# Building a minibinder for a MIP18-like protein from Bacillus

The target is a MIP18 family-like domain-containing protein from Bacillus sp. M6-12; the sequence shown may be one domain of it.

Target sequence: MENNSMIITNEKQSIIRNILSEVVDPCSVAMGVPLNVLDMGLLKNIEEKENGEVAIHLRITSPMCTMVSYFIKEIEERTNEFPGIGNVICVVDNGIEWEPGMMTKEAVQKRMDYLHSLDRKMSRKIT

The site combines two loops, Thr61 to Thr66 and Asn94 to Glu99, with helix surfaces that include Met31, Arg111, Leu115 and Leu118. Much of it is greasy, but Glu97, Glu99, Arg111 and Asp119 add charge, and the loops expose backbone that can hydrogen bond.

The binder is a 78-residue helical minibinder. Its third and fourth helices supply most of the starting contacts.

Starting design: SKEVVRELLEIILEKAVDGELSLNEAAKKLGEVKKENPDVSKKDVILFIIELSDEFGEFHPADVNFIIQEFKFYADNR

Predicted starting complex, target first:
Amino acid sequence: MENNSMIITNEKQSIIRNILSEVVDPCSVAMGVPLNVLDMGLLKNIEEKENGEVAIHLRITSPMCTMVSYFIKEIEERTNEFPGIGNVICVVDNGIEWEPGMMTKEAVQKRMDYLHSLDRKMSRKIT
Amino acid sequence: SKEVVRELLEIILEKAVDGELSLNEAAKKLGEVKKENPDVSKKDVILFIIELSDEFGEFHPADVNFIIQEFKFYADNR
């Protein structure tokens, strides 16, 4: 009987990552640039324990994020709709580790485009 | 030193309370202080921001969250 808790099947990982790509980080919406969990680089790893339980390890962007519980609940609800995954829990960190370099290239570009749009609306001084 | 950095952060956040700086302008200046003080960790700066904002009592949690998130962008020299 296999007791390796470090390996999750490719199928389970793909399903979970697809769900995460559909969940928007609410702090990104408040900033005007809605970005999903994967684009923001919030996913640390997915762990399948020996008992079949799956832990989704997430990092949050700030210790002061007030909406973490809502998007965690959404992730857990969506994963529970897939009976082949087993029991799923989210484990969040303290909001220190996340850095902008963890965002995907697409997310960085969307943010840059948004900021450039703001600069055009606000007179840019050339000096 | 941590003491010098904390004093600089306090001045910046006080200007945000007074309306002299926008939250974005404050976050930018906080990032510049971090870049100029490489021996003070980002963690320490974030903890100072939380402590000082609580001491002022004039910041909503969402505003502190905005400042910390934008600080991370500015501190990374992006």

Every structure and outcome here is computed; nobody has checked any of them at the bench. Each candidate is compared with the template, the best design so far.

## 1. K43I

Q: Lys43 sits on the binder's helix 3. What does the change K43I do?

A: It is expected to hurt, and badly. In the template, Lys43 rests against the target's Ile96. With isoleucine, the model finds no dependable placement for the binder, so the new contacts can't be read. One possible reason is the loss of a positive charge near the acidic Glu97 and Glu99. The template stays as it was.

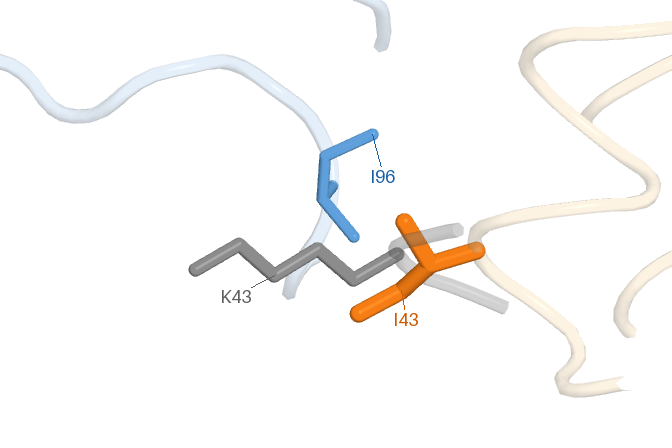
Close-up of K43I beside the target's Ile96, with the old side chain in gray, the new one in orange and the target in blue. The close-ups each come from a single predicted structure, whose polar contacts are dashed; the text follows the consensus of the predictions, so the two can differ.

## 2. F66R

Q: Phe66 is on helix 4. What if it becomes arginine, F66R?

A: Predicted binding is weaker. Both side chains touch the target's Met31. Elsewhere, Lys28 gains a salt bridge with Asp119, but Glu70 loses its own with Arg111, and Asn65 and Lys72 each lose a hydrogen bond to the target's backbone. Those losses may outweigh the gain. Phe66 stays.

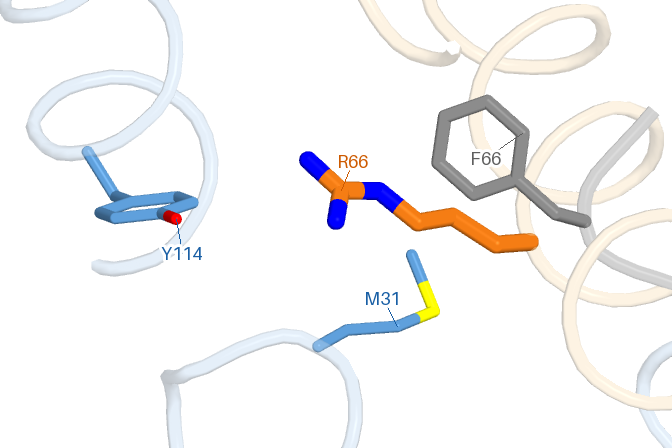
Close-up of F66R, with the target's Met31 and Tyr114.

## 3. N65D/K72R/F73W

Q: Three changes fall together on helix 4: N65D/K72R/F73W. How does the set do?

A: It scores far below the template. Asn65 had hydrogen bonded to Ser62 and to the backbone of Cys65, Lys72 to backbone in both target loops, and Phe73 had pressed against Trp98, Pro100, Met103 and Arg111. The model gives no trustworthy pose for the new trio, so no single change can be blamed. None is kept.

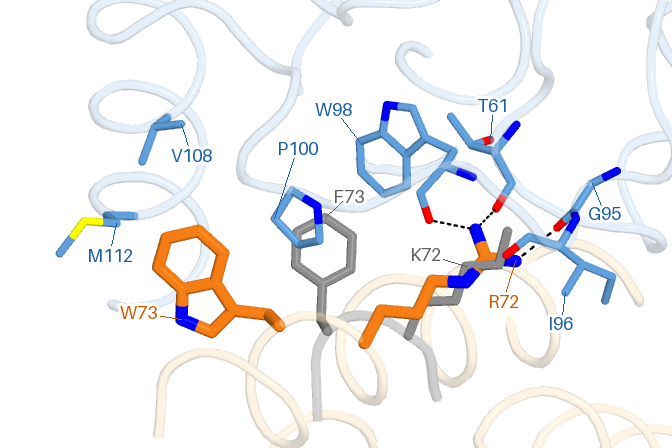
Close-up of K72R and F73W, with the target's Thr61, Gly95, Ile96, Trp98, Pro100, Val108 and Met112.

## 4. F73Y

Q: What does a lone F73Y, which adds one hydroxyl to the ring on helix 4, do?

A: The predicted effect is negative. Tyrosine touches the same four target residues as phenylalanine did: Trp98, Pro100, Met103 and Arg111. The contacts therefore don't explain the drop. The template keeps Phe73.

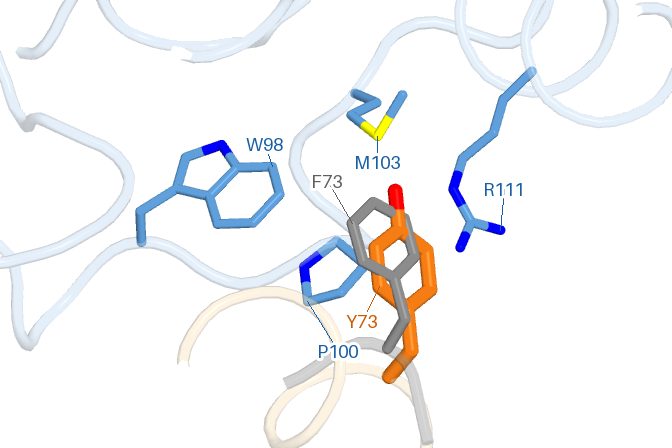
Close-up of F73Y, with the target's Trp98, Pro100, Met103 and Arg111.

## 5. N24L

Q: Asn24 lies on helix 2. What follows from N24L?

A: This change is predicted to be helpful. Neither side chain holds a steady contact with the target. The one recorded gain is at a distance, where Phe73 now also reaches Met31, and that is thin evidence for a cause. N24L joins the template.

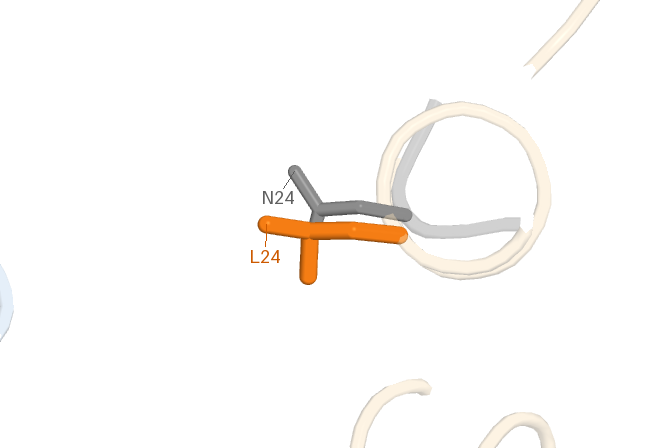
Close-up of N24L, where no target residue lies close enough to be drawn.

## 6. L9I

Q: Leu9 is on helix 1. Does its branched isomer, L9I, matter?

A: It is predicted to be harmless, scoring level with the template. Neither residue steadily touches the target, and swapping one greasy side chain for another of the same size is a mild change. Leu9 stays.

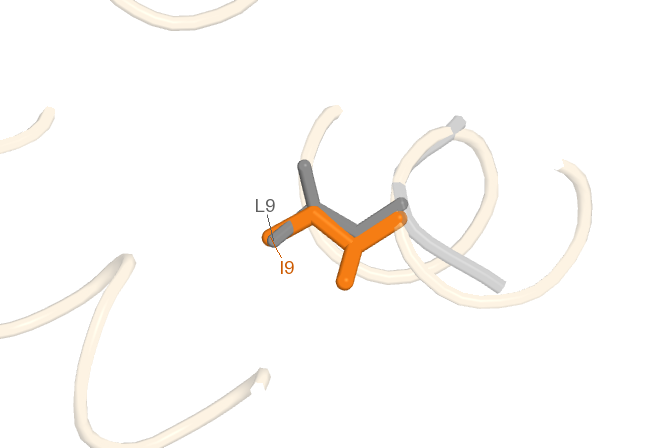
Close-up of L9I, with no target residue near enough to be drawn.

## 7. D76Y

Q: Asp76 is near the end of helix 4. What does D76Y do?

A: It makes almost no difference to the prediction. Asp76 had sat close to Glu99, a like charge; Tyr76 rests against that residue instead. Lys42 gains contacts with Ile96 and Glu97, while Lys43 loses Ile96 and Lys72 loses Pro100, so gains and losses may cancel. Asp76 remains for now.

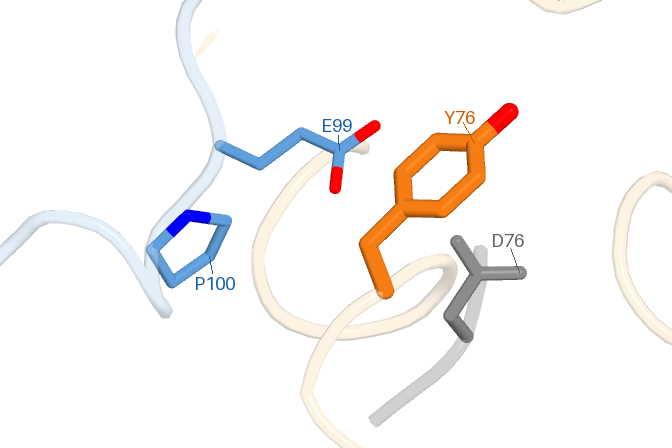
Close-up of D76Y, with the target's Glu99 and Pro100.

## 8. I50M/N65Y/K72F

Q: One change on helix 3 and two on helix 4 arrive together: I50M/N65Y/K72F. What is the result?

A: The set is expected to hurt severely. Ile50 had pressed against Pro63 and Met64, while Asn65 and Lys72 had supplied hydrogen bonds to the target's loops. Phenylalanine cannot make such bonds through its side chain, which may contribute, but the model offers no reliable pose and the three effects can't be separated. All are dropped.

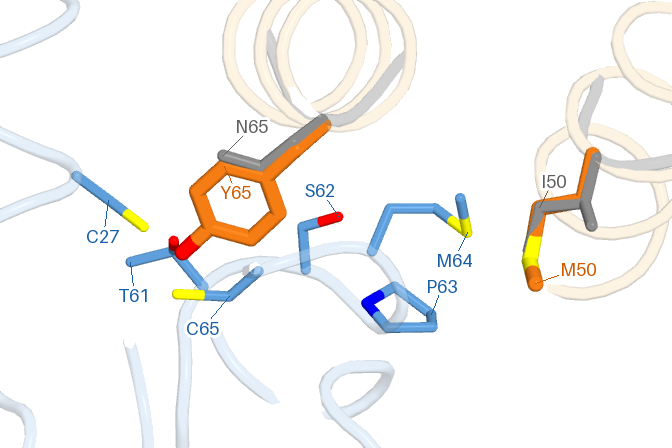
Close-up of I50M and N65Y, laid onto the earlier design's pose, with the target's Cys27, Thr61, Ser62, Pro63, Met64 and Cys65.

## 9. N65K

Q: What does N65K do on its own?

A: It is predicted to be very harmful. Lys65 touches Cys27, Ser62 and Met64, but the hydrogen bonds Asn65 made to Ser62 and to the backbone of Cys65 are gone. The whole pose shifts, with Ile68 leaving Met64 and Phe73 leaving Met31. The longer, charged side chain probably fits poorly where asparagine sat. Asn65 stays.

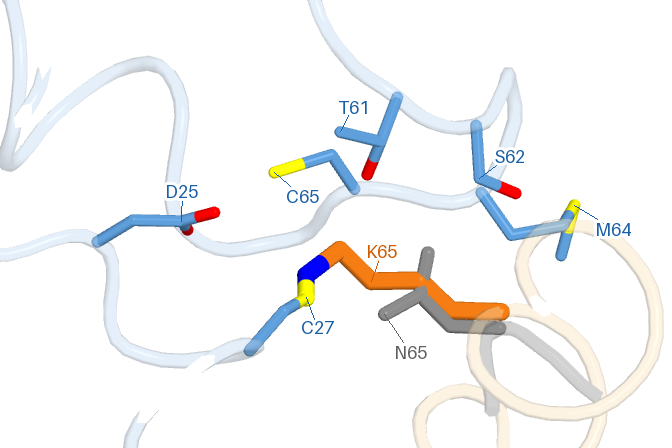
Close-up of N65K, with the target's Asp25, Cys27, Thr61, Ser62, Met64 and Cys65.

## 10. F66E/D76Y/N77M

Q: Three changes near the binder's C-terminal end come together: F66E/D76Y/N77M. How do they do?

A: Predicted binding is stronger. Phe66 had only grazed the target, and Glu66 has no steady contact. Tyr76 now meets Pro100, Gly101, Val108 and Met112, and Met77 meets Met112, Leu115 and His116. Leu24 also reaches Leu118 and Met122. The added greasy contact is a likely reason, though no one change can be credited. All three join the template.

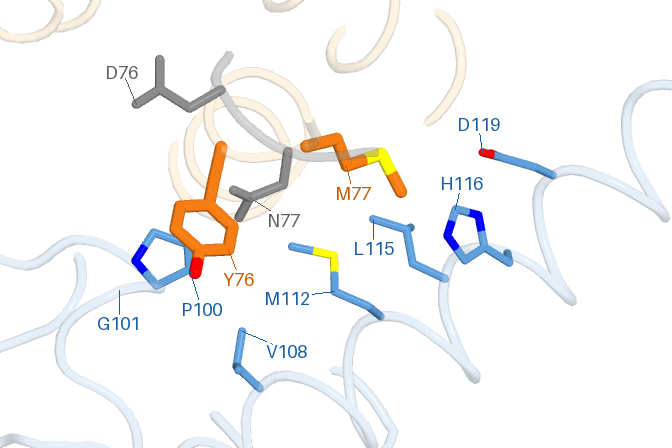
Close-up of D76Y and N77M, the old binder laid onto the new pose, with the target's Pro100, Gly101, Val108, Met112, Leu115, His116 and Asp119.

## 11. L24V/K42R/P61N

Q: What happens with L24V/K42R/P61N, one change each on helices 2, 3 and 4?

A: This candidate scores far below the template. Val24 only brushes Leu115 and Leu118, where Leu24 had pressed against Leu118 and Met122. Arg42 loses the firm salt bridge Lys42 made with Glu99. Asn61 does gain Met64 and Thr66. Valine's smaller size may cost contact, but the shares are unknown. None is kept.

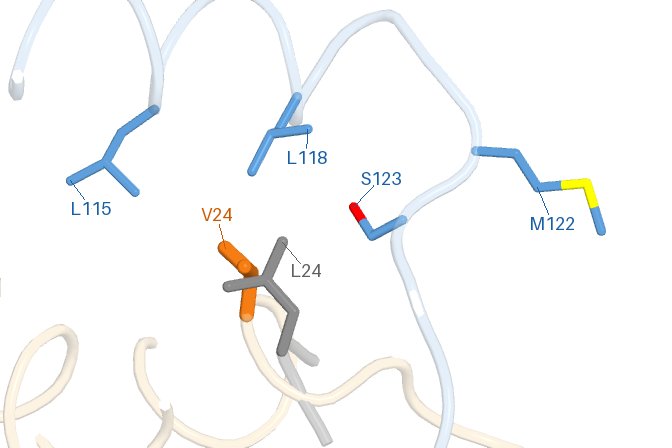
Close-up of L24V, with the target's Leu115, Leu118, Met122 and Ser123.

## 12. Y74D

Q: Tyr74 is on helix 4. What does Y74D do?

A: The predicted effect is strongly negative. Tyr74 had touched Leu115 and Asp119 and hydrogen bonded to Asp119; Asp74 keeps no steady contact. Leu24 and Glu25 also lose their places at Met122. A second negative charge near Asp119 is a plausible cause. Tyr74 stays.

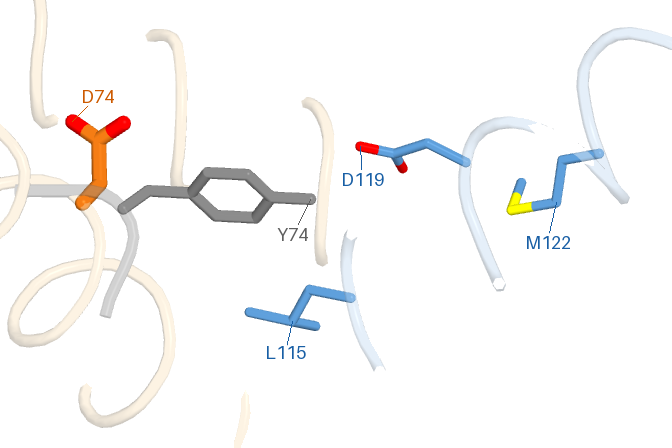
Close-up of Y74D, with the target's Leu115, Asp119 and Met122.

## 13. L24Q/P61Y/Y76L

Q: How does L24Q/P61Y/Y76L, one change on helix 2 and two on helix 4, compare?

A: It is expected to hurt a great deal. Gln24 merely grazes Leu115, Leu118 and Asp119. Leu76 gains Glu99 and keeps Pro100, but loses Gly101, Val108 and Met112. Tyr61 gains a firmer touch on Met64. Polar glutamine may suit the greasy patch less well than leucine, though the set hides each share. The template is unchanged.

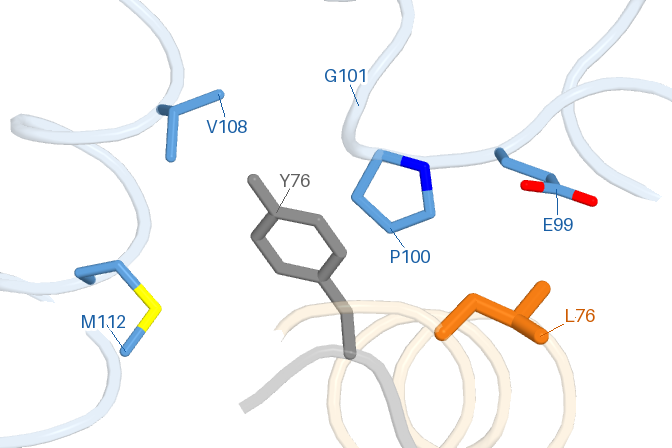
Close-up of Y76L, with the target's Glu99, Pro100, Gly101, Val108 and Met112.

## 14. K43R/E70L/F73Y

Q: What does K43R/E70L/F73Y do, with one change on helix 3 and two on helix 4?

A: The set is predicted to be helpful. Arg43 only skims Asn94 and Ile96. Leu70 trades Glu70's salt bridge with Arg111 for contact with Met31, while Tyr73 hydrogen bonds to Arg111 and keeps most of its greasy neighbours. That new bond may offset the lost salt bridge, but nothing isolates the cause. All three join the template, including F73Y, which scored lower alone in an earlier template.

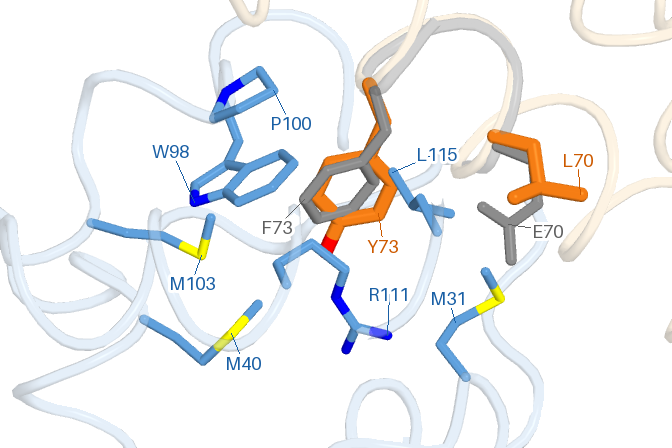
Close-up of E70L and F73Y, with the target's Met31, Met40, Trp98, Pro100, Met103, Arg111 and Leu115.

## 15. I50V/N65L/M77Q

Q: What comes of I50V on helix 3, N65L on helix 4 and M77Q in the end loop?

A: Predicted binding is much weaker. Val50 loses Pro63, and Gln77 loses Pro100, Arg111 and Met112. Leu65 touches Cys27, Ser62 and Cys65, but its side chain cannot hydrogen bond as asparagine's did, a likely part of the cost. The three remain entangled, and none is kept.

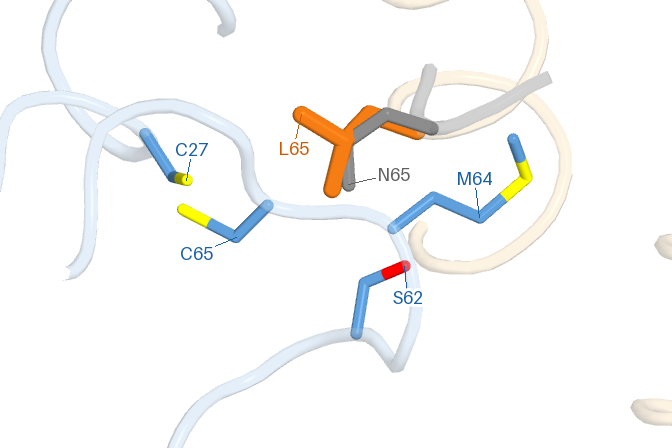
Close-up of N65L, with the target's Cys27, Ser62, Met64 and Cys65.

## 16. K28L/I68Y/Y74F

Q: How does K28L/I68Y/Y74F fare, with one change on helix 2 and two on helix 4?

A: It scores far below the template. Tyr68 keeps the contacts of Ile68 and adds a hydrogen bond to the backbone of Gly95. However, Leu28 gives up a salt bridge with Asp119, and Phe74 gives up a hydrogen bond to the same residue. Losing both polar links may explain much of the drop. The template stands.

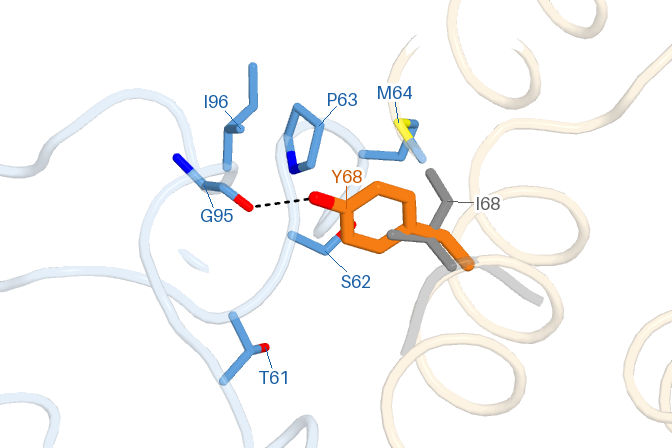
Close-up of I68Y, with the target's Thr61, Ser62, Pro63, Met64, Gly95 and Ile96.

## 17. L24Y/K72G/R78A

Q: What does L24Y/K72G/R78A do, spread over helix 2, helix 4 and the end loop?

A: It is predicted to be very harmful. Tyr24 gains contacts with Asp119 and Met122, but Gly72 has no side chain to replace Lys72's hydrogen bonds to the backbone of Thr61, Gly95, Ile96 and Trp98. That loss is a reasonable suspect, not a proven one. Arg78 had barely met Met112. No change is kept.

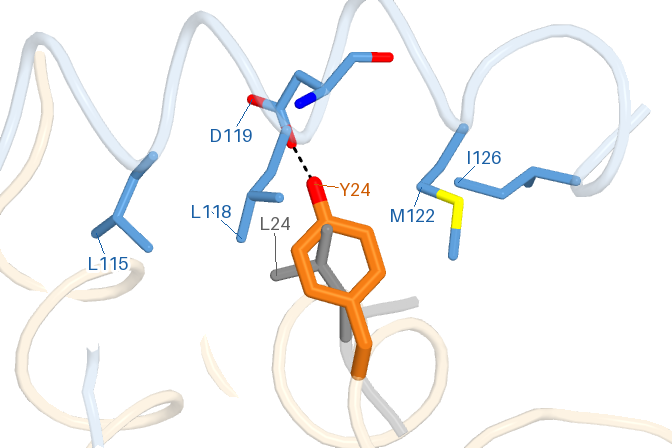
Close-up of L24Y, with the target's Leu115, Leu118, Asp119, Met122 and Ile126.

## 18. A16S/L23T/E66M

Q: What does A16S/L23T/E66M do, on helices 1, 2 and 4?

A: The prediction hardly moves. Positions 16 and 23 have no steady target contact before or after. Met66 does rest against Met31, which Glu66 barely reached, yet this brings no clear gain. The template is kept.

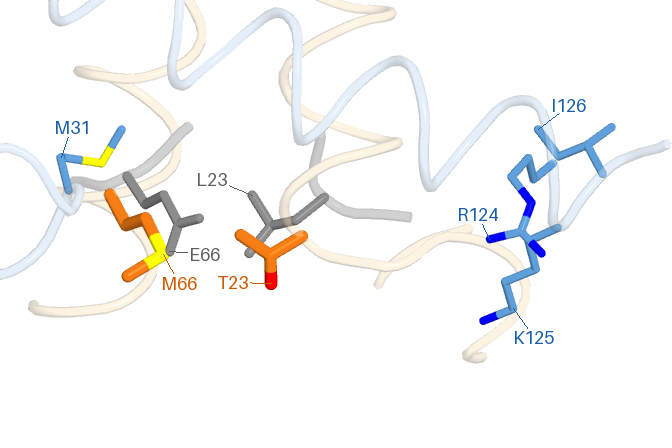
Close-up of L23T and E66M, with the target's Met31, Arg124, Lys125 and Ile126.

## The best design

The best design is the template set by candidate 14. It carries N24L, K43R, F66E, E70L, F73Y, D76Y and N77M, and its predicted binding is far stronger than the starting design's.

Final design: SKEVVRELLEIILEKAVDGELSLLEAAKKLGEVKKENPDVSKRDVILFIIELSDEFGEFHPADVNEIIQLFKYYAYMR

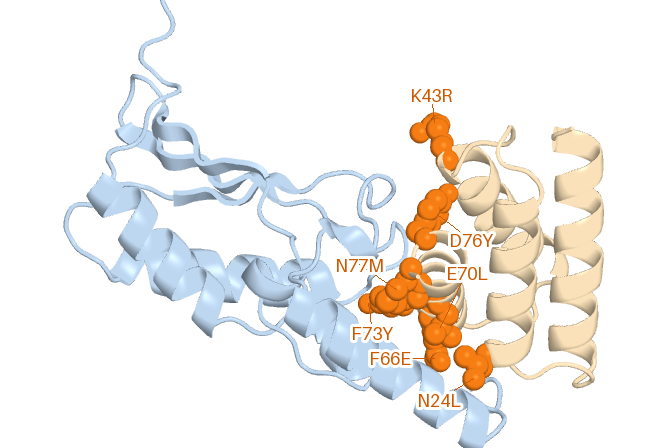
The whole final complex, target in pale blue and binder in pale orange, with the side chains that differ from the start as orange spheres.

## What this target wants from a binder

The predictions favor small polar and long basic side chains facing the two target loops. Asn65 is the clearest case: lysine alone is strongly disfavored there, and aspartate, tyrosine and leucine all appear in failing sets. Lys72 reaches backbone in both loops, and every set that replaces it does far worse, though always with other changes present. Lys42 pairs with Glu99. At position 43, isoleucine does badly, while arginine is accepted within a helpful set.

Around Asp119, the predictions favor Tyr74, which can touch and hydrogen bond, and advise against aspartate there. Lys28's salt bridge with Asp119 also looks worth keeping, though it was only tested in company.

Greasy contact matters too. Leucine is favored at position 24, while valine, glutamine and tyrosine occur only in sets that fail. Ile50 and Ile68 cover Pro63 and Met64, and their replacements also fail only in company. Tyr76 and Met77 extend the contact around Pro100 and Met112. Tyr76 alone is neutral, so its value may depend on its partners.

Position 73 calls for an aromatic ring, but whether phenylalanine or tyrosine is preferred seems to depend on the surrounding residues. Position 66 is forgiving of glutamate and methionine, less so of arginine. Changes away from the interface, such as L9I, are expected to matter little.